The target is the flagellar protein FlgN from Planococcaceae: MSEQGTTMLHYMSELLDVAQKKQQAIVNREVTELDLLNKQEITLLKQLSQFERQSLTEVSEDVGSELVRYQLALREQLKVNEELLRDALQFTQHMLSQLTEQNDSPGYQPRQAQVQSRPMAFDHKA

The starting binder is a nanobody, numbered sequentially along its chain: QVQLQESGGGLVQAGGSLRLSCAASGNPIGFLGSGWYRQAPGKEREFVAAIFILGDTDYADSVKGRFTISRDNAKNTVYLQMNSLKPEDTAVYYCASNSGGYWGQGTQVTVSS

Co-folded model of the target and the binder:
């Protein structure tokens, strides 16, 4: 196994690990941790890009199979993370619309300006 | 295992243009660097162009300013736009990827004078 292939596997493994941790941060609404993880992700992507420029070559069949596996896992993890963020946005918009309906007919149509103070009702519908 | 599939080649007059496409059969081509190589009869395969994970590119000197590599992540496809083609661009063009794809059959580009 080439040293270059091993390095790419390492970067892909680290990117997957960060993406998995981001899922947890999104679910738990840990905004500060999510910001840290985003910075780690960008750093890894820059390092991988610099490495690829030095070593774009045909990889061995074994290394190539592992890289495909990591990329499929990462793609799926990123898709999960995107859906979680979208769902969180839709829920927030729903809660804000309920707050504007409580303020029956203000003279101006309020935008999504505030969060409801009772957070326990996260049931929602489209 | 992923088979890369090149398309878009053909016969074209000198000065003309072609656009090559590379896609993985049934799977994404991936996030990792991808590129194009070419092989003319009796010559070794040579590097043409590459695009890397952050979208930065590299080109062989012989094609700079004439060829443009690009990637559509939504379609999992890498493209090579070839302008101002010359007879010396005649070759079989192969897609390559750090995403673990294997060369396909390539796509023939023939530039007549």
């Amino acid at each position: 196994m080439s040293e270059q292939g091993t390095t790419m596997l390492h970067y892909m493994s680290e990117l997957l690990d960060v993406a998995q941790k981001k899922q947890q941060a999104i679910v738990n609404r840990e905004v500060t941790e999510l910001d840290l993880l985003n910075k780690q992700e960008i750093t890894l992507l820059k390092q991988l890009s610099q490495f690829e420029r030095q070593s774009l070559t045909e990889v061995s069949e074994d290394v190539g199979s592992e890289l495909v596996r990591y990329q499929l896992a990462l793609r799926e993890q990123l898709k999960v993370n995107e859906e979680l963020l979208r769902d969180a946005l839709q829920f927030t918009q729903h809660m804000l619309s309920q707050l504007t309906e409580q303020n029956d007919s203000p003279g101006y149509q309020p935008r999504q300006a505030q969060v409801q103070s009772r957070p326990m009702a996260f049931d929602h519908k489209a | 295992q992923v088979q890369l599939q090149e398309s878009g080649g053909g016969l074209v007059q000198a000065g003309g243009s072609l656009r090559l496409s590379c896609a993985a059969s049934g799977n994404p081509i991936g996030f990792l660097g991808s590129g194009w190589y070419r092989q003319a009869p009796g010559k070794e395969r040579e590097f043409v162009a590459a695009i890397f994970i952050l979208g930065d590119t590299d080109y062989a000197d012989s094609v700079k300013g004439r060829f443009t590599i690009s990637r559509d992540n939504a379609k999992n496809t890498v493209y090579l736009q070839m302008n101002s083609l010359k007879p010396e661009d005649t070759a079989v063009y192969y897609c390559a990827s750090n995403s673990g794809g294997y060369w396909g059959q390539g796509t023939q580009v023939t530039v007549s004078s």

Every structure and binding change here comes from computer prediction, with nothing measured in the lab.

Binder F52, in CDR2, rests against target E52 and R53. Does F52→L bring about stronger binding than that of the starting design?

Result: No, predicted binding weakens, and the starting design remains the current lead. The variant has no reliable pose, so its contacts cannot be read. Leucine may be a poor stand-in for a flat ring lying along those long target side chains.

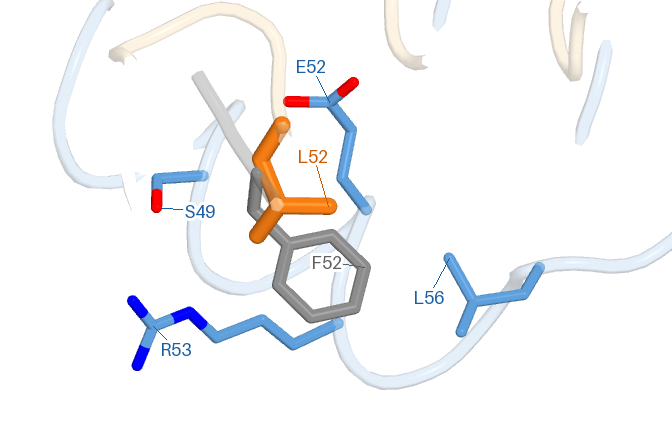
F52→L near target S49, E52, R53 and L56, with the old side chain gray, the new one orange and target residues blue. These views use one predicted model apiece and draw its polar contacts as dashes; some don't hold up in repeat predictions, and the text doesn't count them.

In CDR1, binder P28 leans on target L72. Would P28→I hurt how the nanobody sticks?

Result: Yes, it is predicted to hurt, so proline stays. Isoleucine meets target V68 instead. Binder F31 loses touch with target R75, and both F31 and binder S99 lose hydrogen bonds to target Q71. Proline's rigidity probably helps shape the loop.

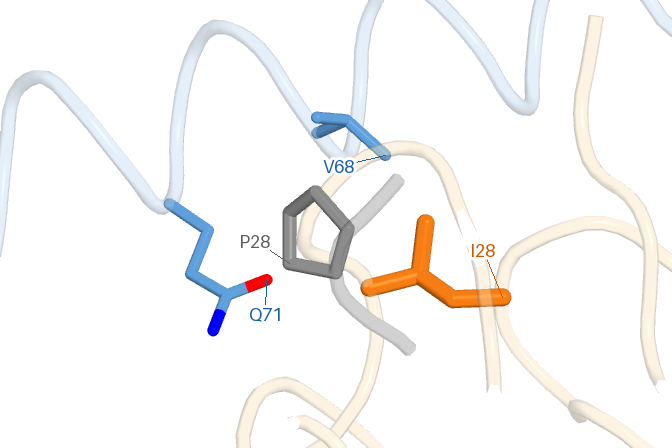
P28→I near target V68 and Q71, with the old binder laid onto the new pose.

Next door, binder N27 makes no lasting contact with the target. Would N27→Y disrupt binding?

Result: No, it enhances predicted binding, and this variant becomes the current lead. Tyrosine settles on target V68 and binder P28 gains contact with target Q71, although binder F31 loses its backbone hydrogen bond to Q71. The ring likely covers a hydrophobic spot that the small, polar asparagine left unused.

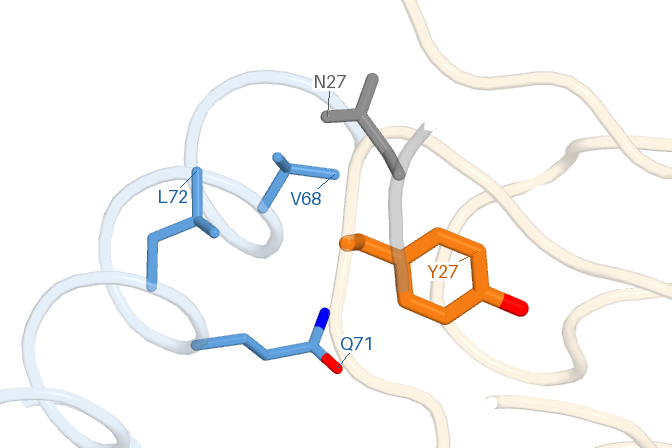
N27→Y near target V68, Q71 and L72, with the old binder laid onto the new pose.

Binder G100, in CDR3, only grazes target V59, S60 and G64. What does G100→S do to affinity?

Result: Nothing meaningful; computed affinity holds steady and the replacement is not kept. Serine just brushes target V59 and G64, and is probably too short to find a firm partner.

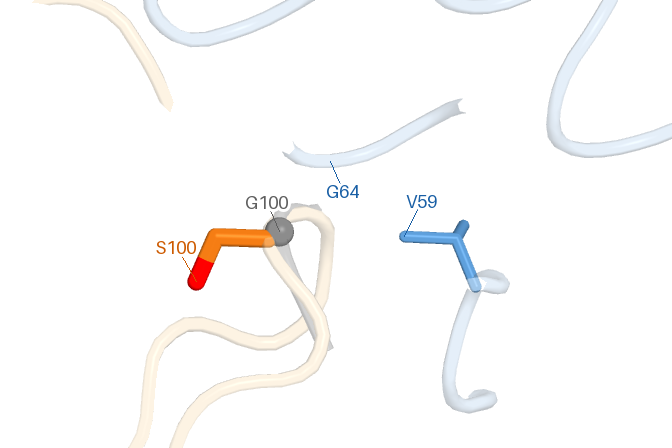
G100→S near target V59 and G64.

In the current lead, binder F52 lies against target E52, R53 and L56. Suppose F52→I is introduced: what happens to binding?

Result: Predicted binding decreases sharply, so phenylalanine stays. Isoleucine touches target S49, E52 and R53 but not L56. Binder D56 and T57 lose their hydrogen bonds to target S49 and R53, respectively, and binder P28 leaves target L72. With leucine also faring poorly, hydrophobicity without a ring seems insufficient here.

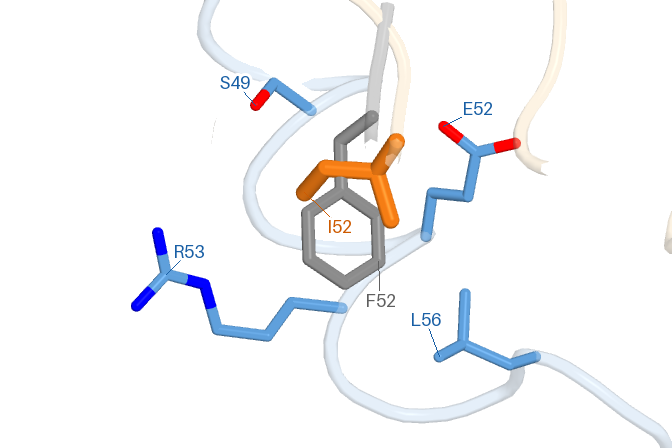
F52→I near target S49, E52, R53 and L56.

Binder L32, in CDR1, nestles among target M12, L48, L67 and Q71, while binder S99, in CDR3, skims target V59 and L67. Imagine a version differing from the current lead only by L32→R + S99→G. How would its affinity compare?

Result: Predicted affinity is comparable, and neither replacement is kept. Arginine retains only target Q71, giving up the hydrophobic contacts, while glycine forms a backbone-to-backbone hydrogen bond with target V59. Binder F31 regains its bond to target Q71 and reaches target F122, and binder I53 packs against target E52. Gains may offset losses, but this step cannot separate the two replacements.

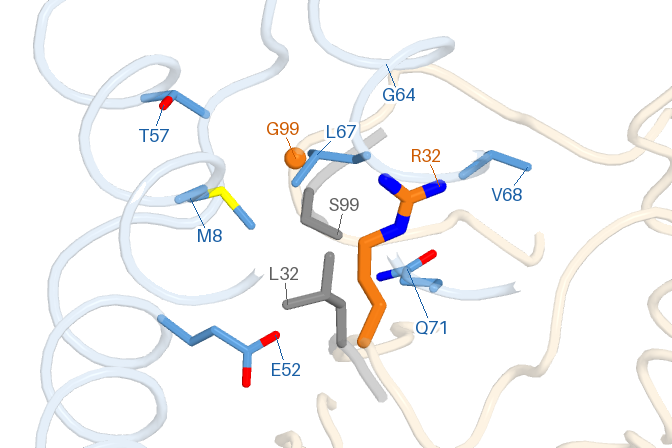
L32→R + S99→G near target M8, E52, T57, G64, L67, V68 and Q71.

Binder F52 still covers target E52, R53 and L56. Does F52→Y bring about stronger binding than that of the current lead?

Result: No; modelled binding matches the current lead, which stands. Tyrosine keeps target E52 and R53, though not L56, and binder D58 gains a salt bridge with target R53. Tyrosine is tolerated where leucine and isoleucine are not, suggesting that the aromatic ring is what counts.

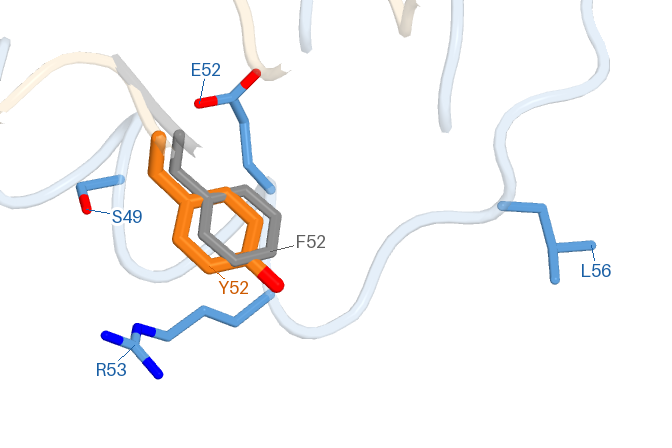
F52→Y near target S49, E52, R53 and L56.

At the end of CDR3, binder Y102 lightly touches target G64, S65 and V68. Would Y102→Q hurt the nanobody's hold?

Result: No, likely no real effect, and tyrosine stays. Glutamine finds no stable partner. Binder L32 gains contact with target E52, while binder P28 and I53 lose target L72 and S49, respectively. The ring's glancing contacts apparently contribute little in this design.

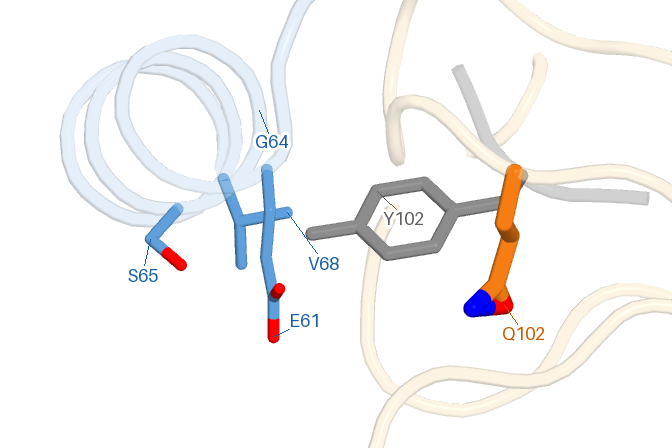
Y102→Q near target E61, G64, S65 and V68.

Binder Y27 sits on target V68. Binder I53, in CDR2, lies against target L45, L48 and S49, and its backbone hydrogen-bonds to target E52. Would Y27→K + I53→D disrupt binding?

Result: Yes, predicted binding is severely disrupted, and both are dropped. No trustworthy pose emerges. Each replacement puts a charge where a hydrophobic contact was, and the aspartate might also be repelled by target E52, but neither can be blamed alone.

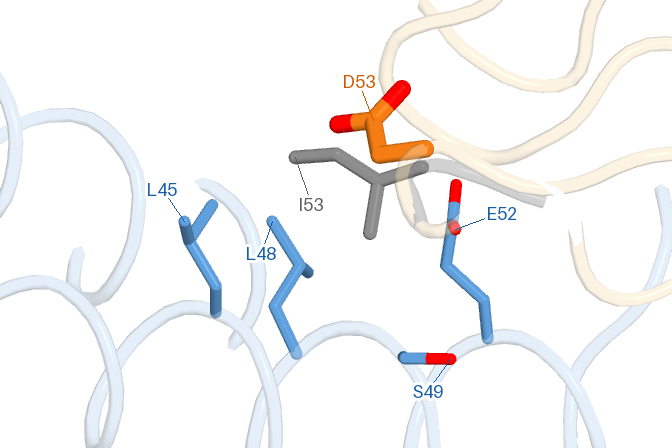
I53→D near target L45, L48, S49 and E52, with the variant laid onto the earlier design's pose.

In CDR3, binder G100 grazes target V59, S60 and G64, and binder G101 grazes V59. What does G100→Q + G101→A do to affinity?

Result: It raises predicted affinity, and the pair enters the current lead. The pose shifts. Glutamine hydrogen-bonds to the backbone of target L56 and rests on target E58, while alanine only brushes target V59, S60 and G64. Binder P28 and N98 gain hydrogen bonds to target Q71, and binder S99 pairs backbones with target V59, though binder F52 loses target L56. Glutamine may reach further than serine could, and removing glycines may stiffen the loop; the credit belongs to the pair.

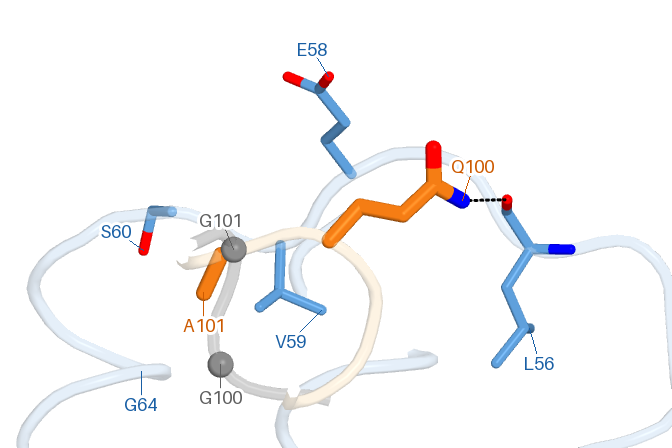
G100→Q + G101→A near target L56, E58, V59, S60 and G64, with the old binder laid onto the new pose.

Binder G33, in CDR1, hydrogen-bonds through its backbone to target E52. If G33→E is introduced, what happens to binding?

Result: Predicted binding stays put, and glycine is retained. The nanobody takes a different pose, however, with the glutamate against target N38. Repulsion from target E52 could explain the move, so this tie does not show that the original pose accepts an acid here.

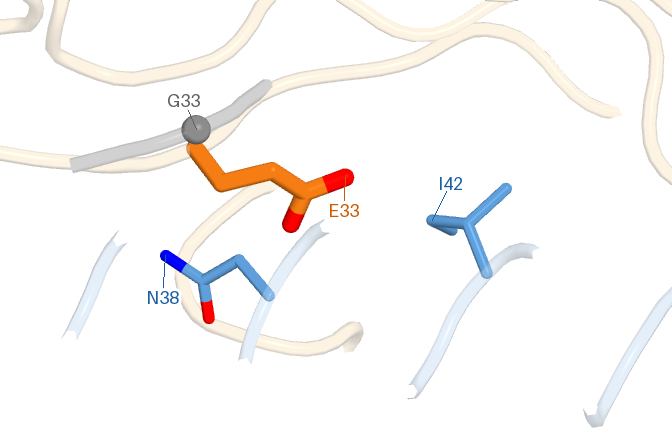
G33→E near target N38 and I42, with the old binder laid onto the new pose.

Binder Y27 continues to rest on target V68. Imagine the current lead with only Y27→F. How would its affinity compare?

Result: Computed affinity is roughly unchanged, and tyrosine stays. Phenylalanine covers target V68 too, although binder P28 loses target L72 and binder I53 loses its backbone bond to target E52. The ring seems to matter more than the hydroxyl.

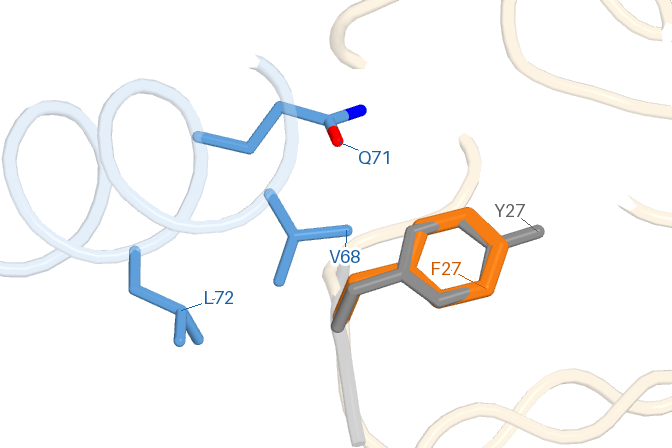
Y27→F near target V68, Q71 and L72.

In CDR1, binder F31 lies across target Q71, L74, R75 and L78, and the backbone of binder G33 bonds to target E52. Does F31→I + G33→S bring about stronger binding?

Result: No; predicted binding matches the current lead, and neither is adopted. Isoleucine trades target L78 for M12. Serine keeps the backbone bond and adds another hydrogen bond to target E52, but binder I53 loses its own bond to E52 and its contact with target L48. These exchanges may simply cancel.

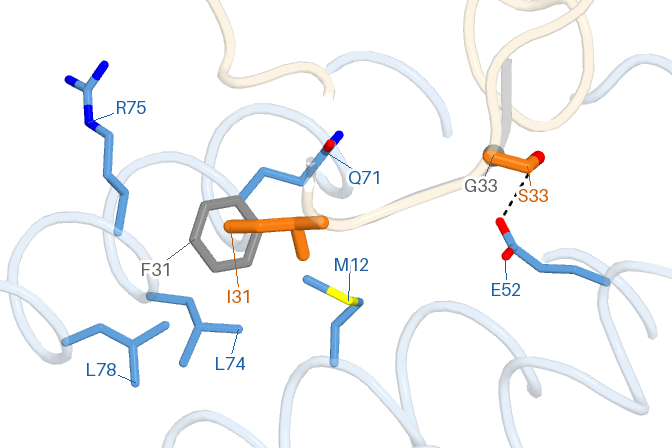
F31→I + G33→S near target M12, E52, Q71, L74, R75 and L78.

Binder N98, in CDR3, hydrogen-bonds to target Q71. Would N98→T hurt how the nanobody sticks?

Result: No, no real effect is expected, and asparagine stays. Threonine preserves the bond and adds contact with target L67, while binder Y27 gains target Q71. Either small polar side chain appears able to partner that glutamine.

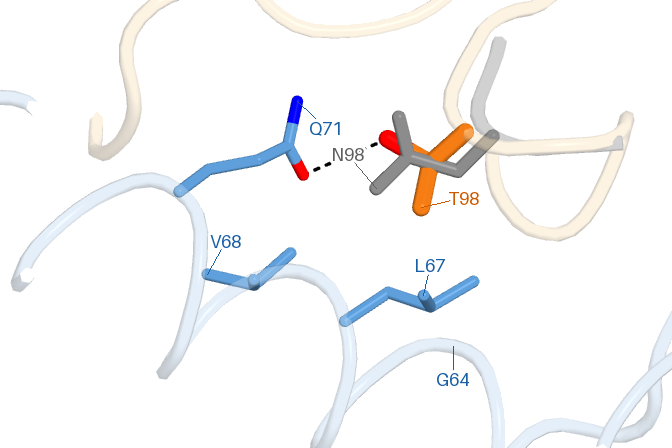
N98→T near target G64, L67, V68 and Q71.

Binder F31 still spans target Q71, L74, R75 and L78. Would F31→I on its own disrupt binding?

Result: No, modelled binding looks undisturbed, and the current lead stands. Isoleucine again swaps target L78 for M12. Binder R45, in the framework, gains a salt bridge with target E58, while binder I53 loses its bond to target E52. Unlike binder position 52, this site seems content with a hydrophobic side chain lacking a ring.

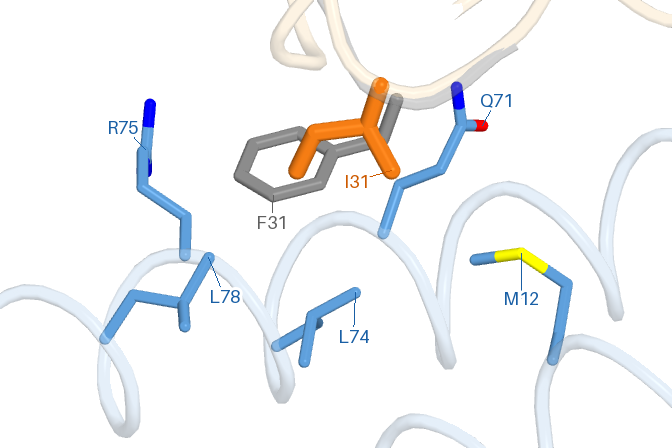
F31→I near target M12, Q71, L74, R75 and L78.

Binder I53 contacts target L45, L48 and S49, with its backbone bonded to target E52. What does I53→V do to affinity?

Result: It raises predicted affinity, giving a new current lead. Valine keeps target L48, S49 and the bond to E52, but no longer touches L45. The contacts do not explain the gain; perhaps the shorter side chain sits more easily against this helix.

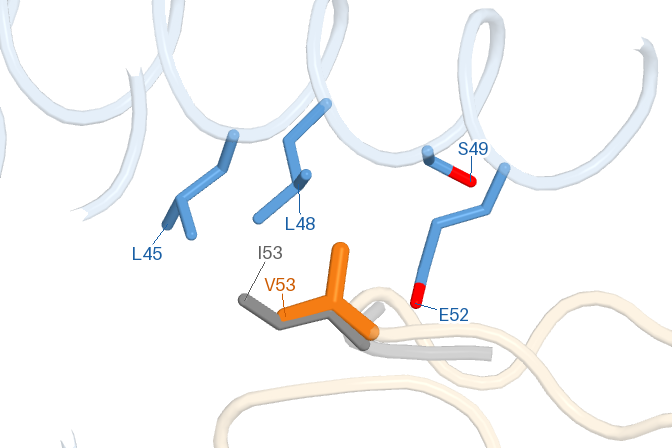
I53→V near target L45, L48, S49 and E52.

Binder L54, in CDR2, rests on target L45, K46 and S49. Suppose L54→P is introduced: what happens to binding?

Result: Predicted binding decreases steeply, so leucine stays. The variant yields no dependable pose. Proline lacks leucine's reach and restricts the backbone, so it may both remove packing and distort CDR2.

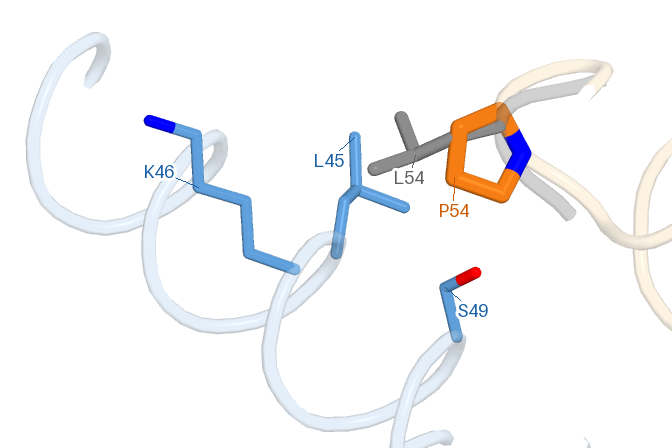
L54→P near target L45, K46 and S49, with the variant laid onto the earlier design's pose.

Binder Y27 touches target V68, and binder S99 lies against target V59, their backbones hydrogen-bonded. Imagine a version differing from the current lead only by Y27→F + S99→N. How would its affinity compare?

Result: Predicted affinity is comparable, and neither is kept. Phenylalanine holds target V68, while asparagine leaves V59 to touch target M8 and bond to the backbone of target T57. Binder W103 gains a hydrogen bond to target E58, but binder P28 and L32 lose target L72 and Q71, respectively. CDR3 seems to have more than one workable way to meet this target loop.

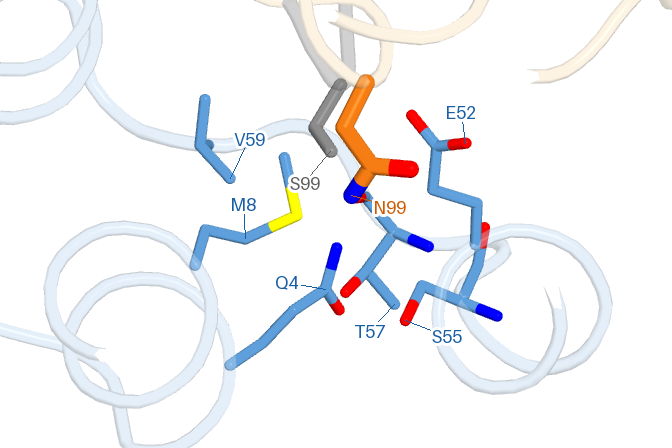
S99→N near target Q4, M8, E52, S55, T57 and V59.

The best design overall carries N27→Y + I53→V + G100→Q + G101→A. It has a confidently modelled interface and is predicted to bind far better than the starting nanobody: QVQLQESGGGLVQAGGSLRLSCAASGYPIGFLGSGWYRQAPGKEREFVAAIFVLGDTDYADSVKGRFTISRDNAKNTVYLQMNSLKPEDTAVYYCASNSQAYWGQGTQVTVSS

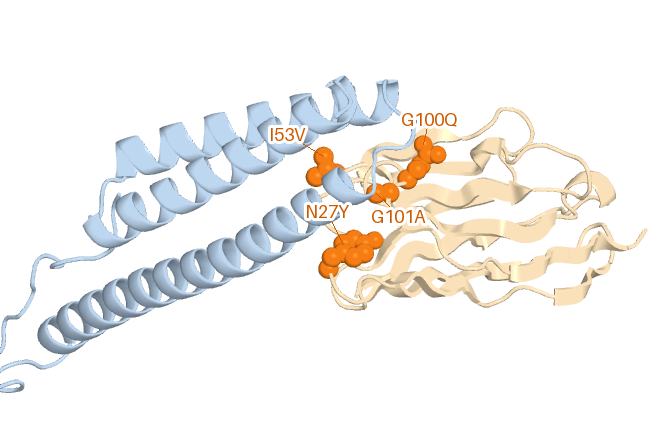
The whole final complex, with the target pale blue, the binder pale orange and side chains that differ from the start as orange spheres.

In CDR1, the predictions favor an aromatic ring at binder position 27 over target V68, proline at 28 against target Q71, L72 and R75, and phenylalanine or isoleucine at 31 near target L74 and R75. Binder L32 fills the patch around target M8, M12, L48 and L67, though a paired step tolerates its loss. Glycine at binder position 33 suits the backbone bond to target E52.

In CDR2, they favor an aromatic ring at binder position 52 against target E52 and R53, valine at 53 by target L48 and S49, and leucine at 54 on target L45 and K46. Binder D56, never varied, bonds to target S49 and R53. CDR3 does well with asparagine or threonine at 98 for target Q71, and with Q100 and A101 together beside the target's L56 to V59 loop; binder positions 99 and 102 look more forgiving.

The predictions argue against leucine or isoleucine at binder position 52, isoleucine at 28, proline at 54, and the combination of lysine at 27 with aspartate at 53.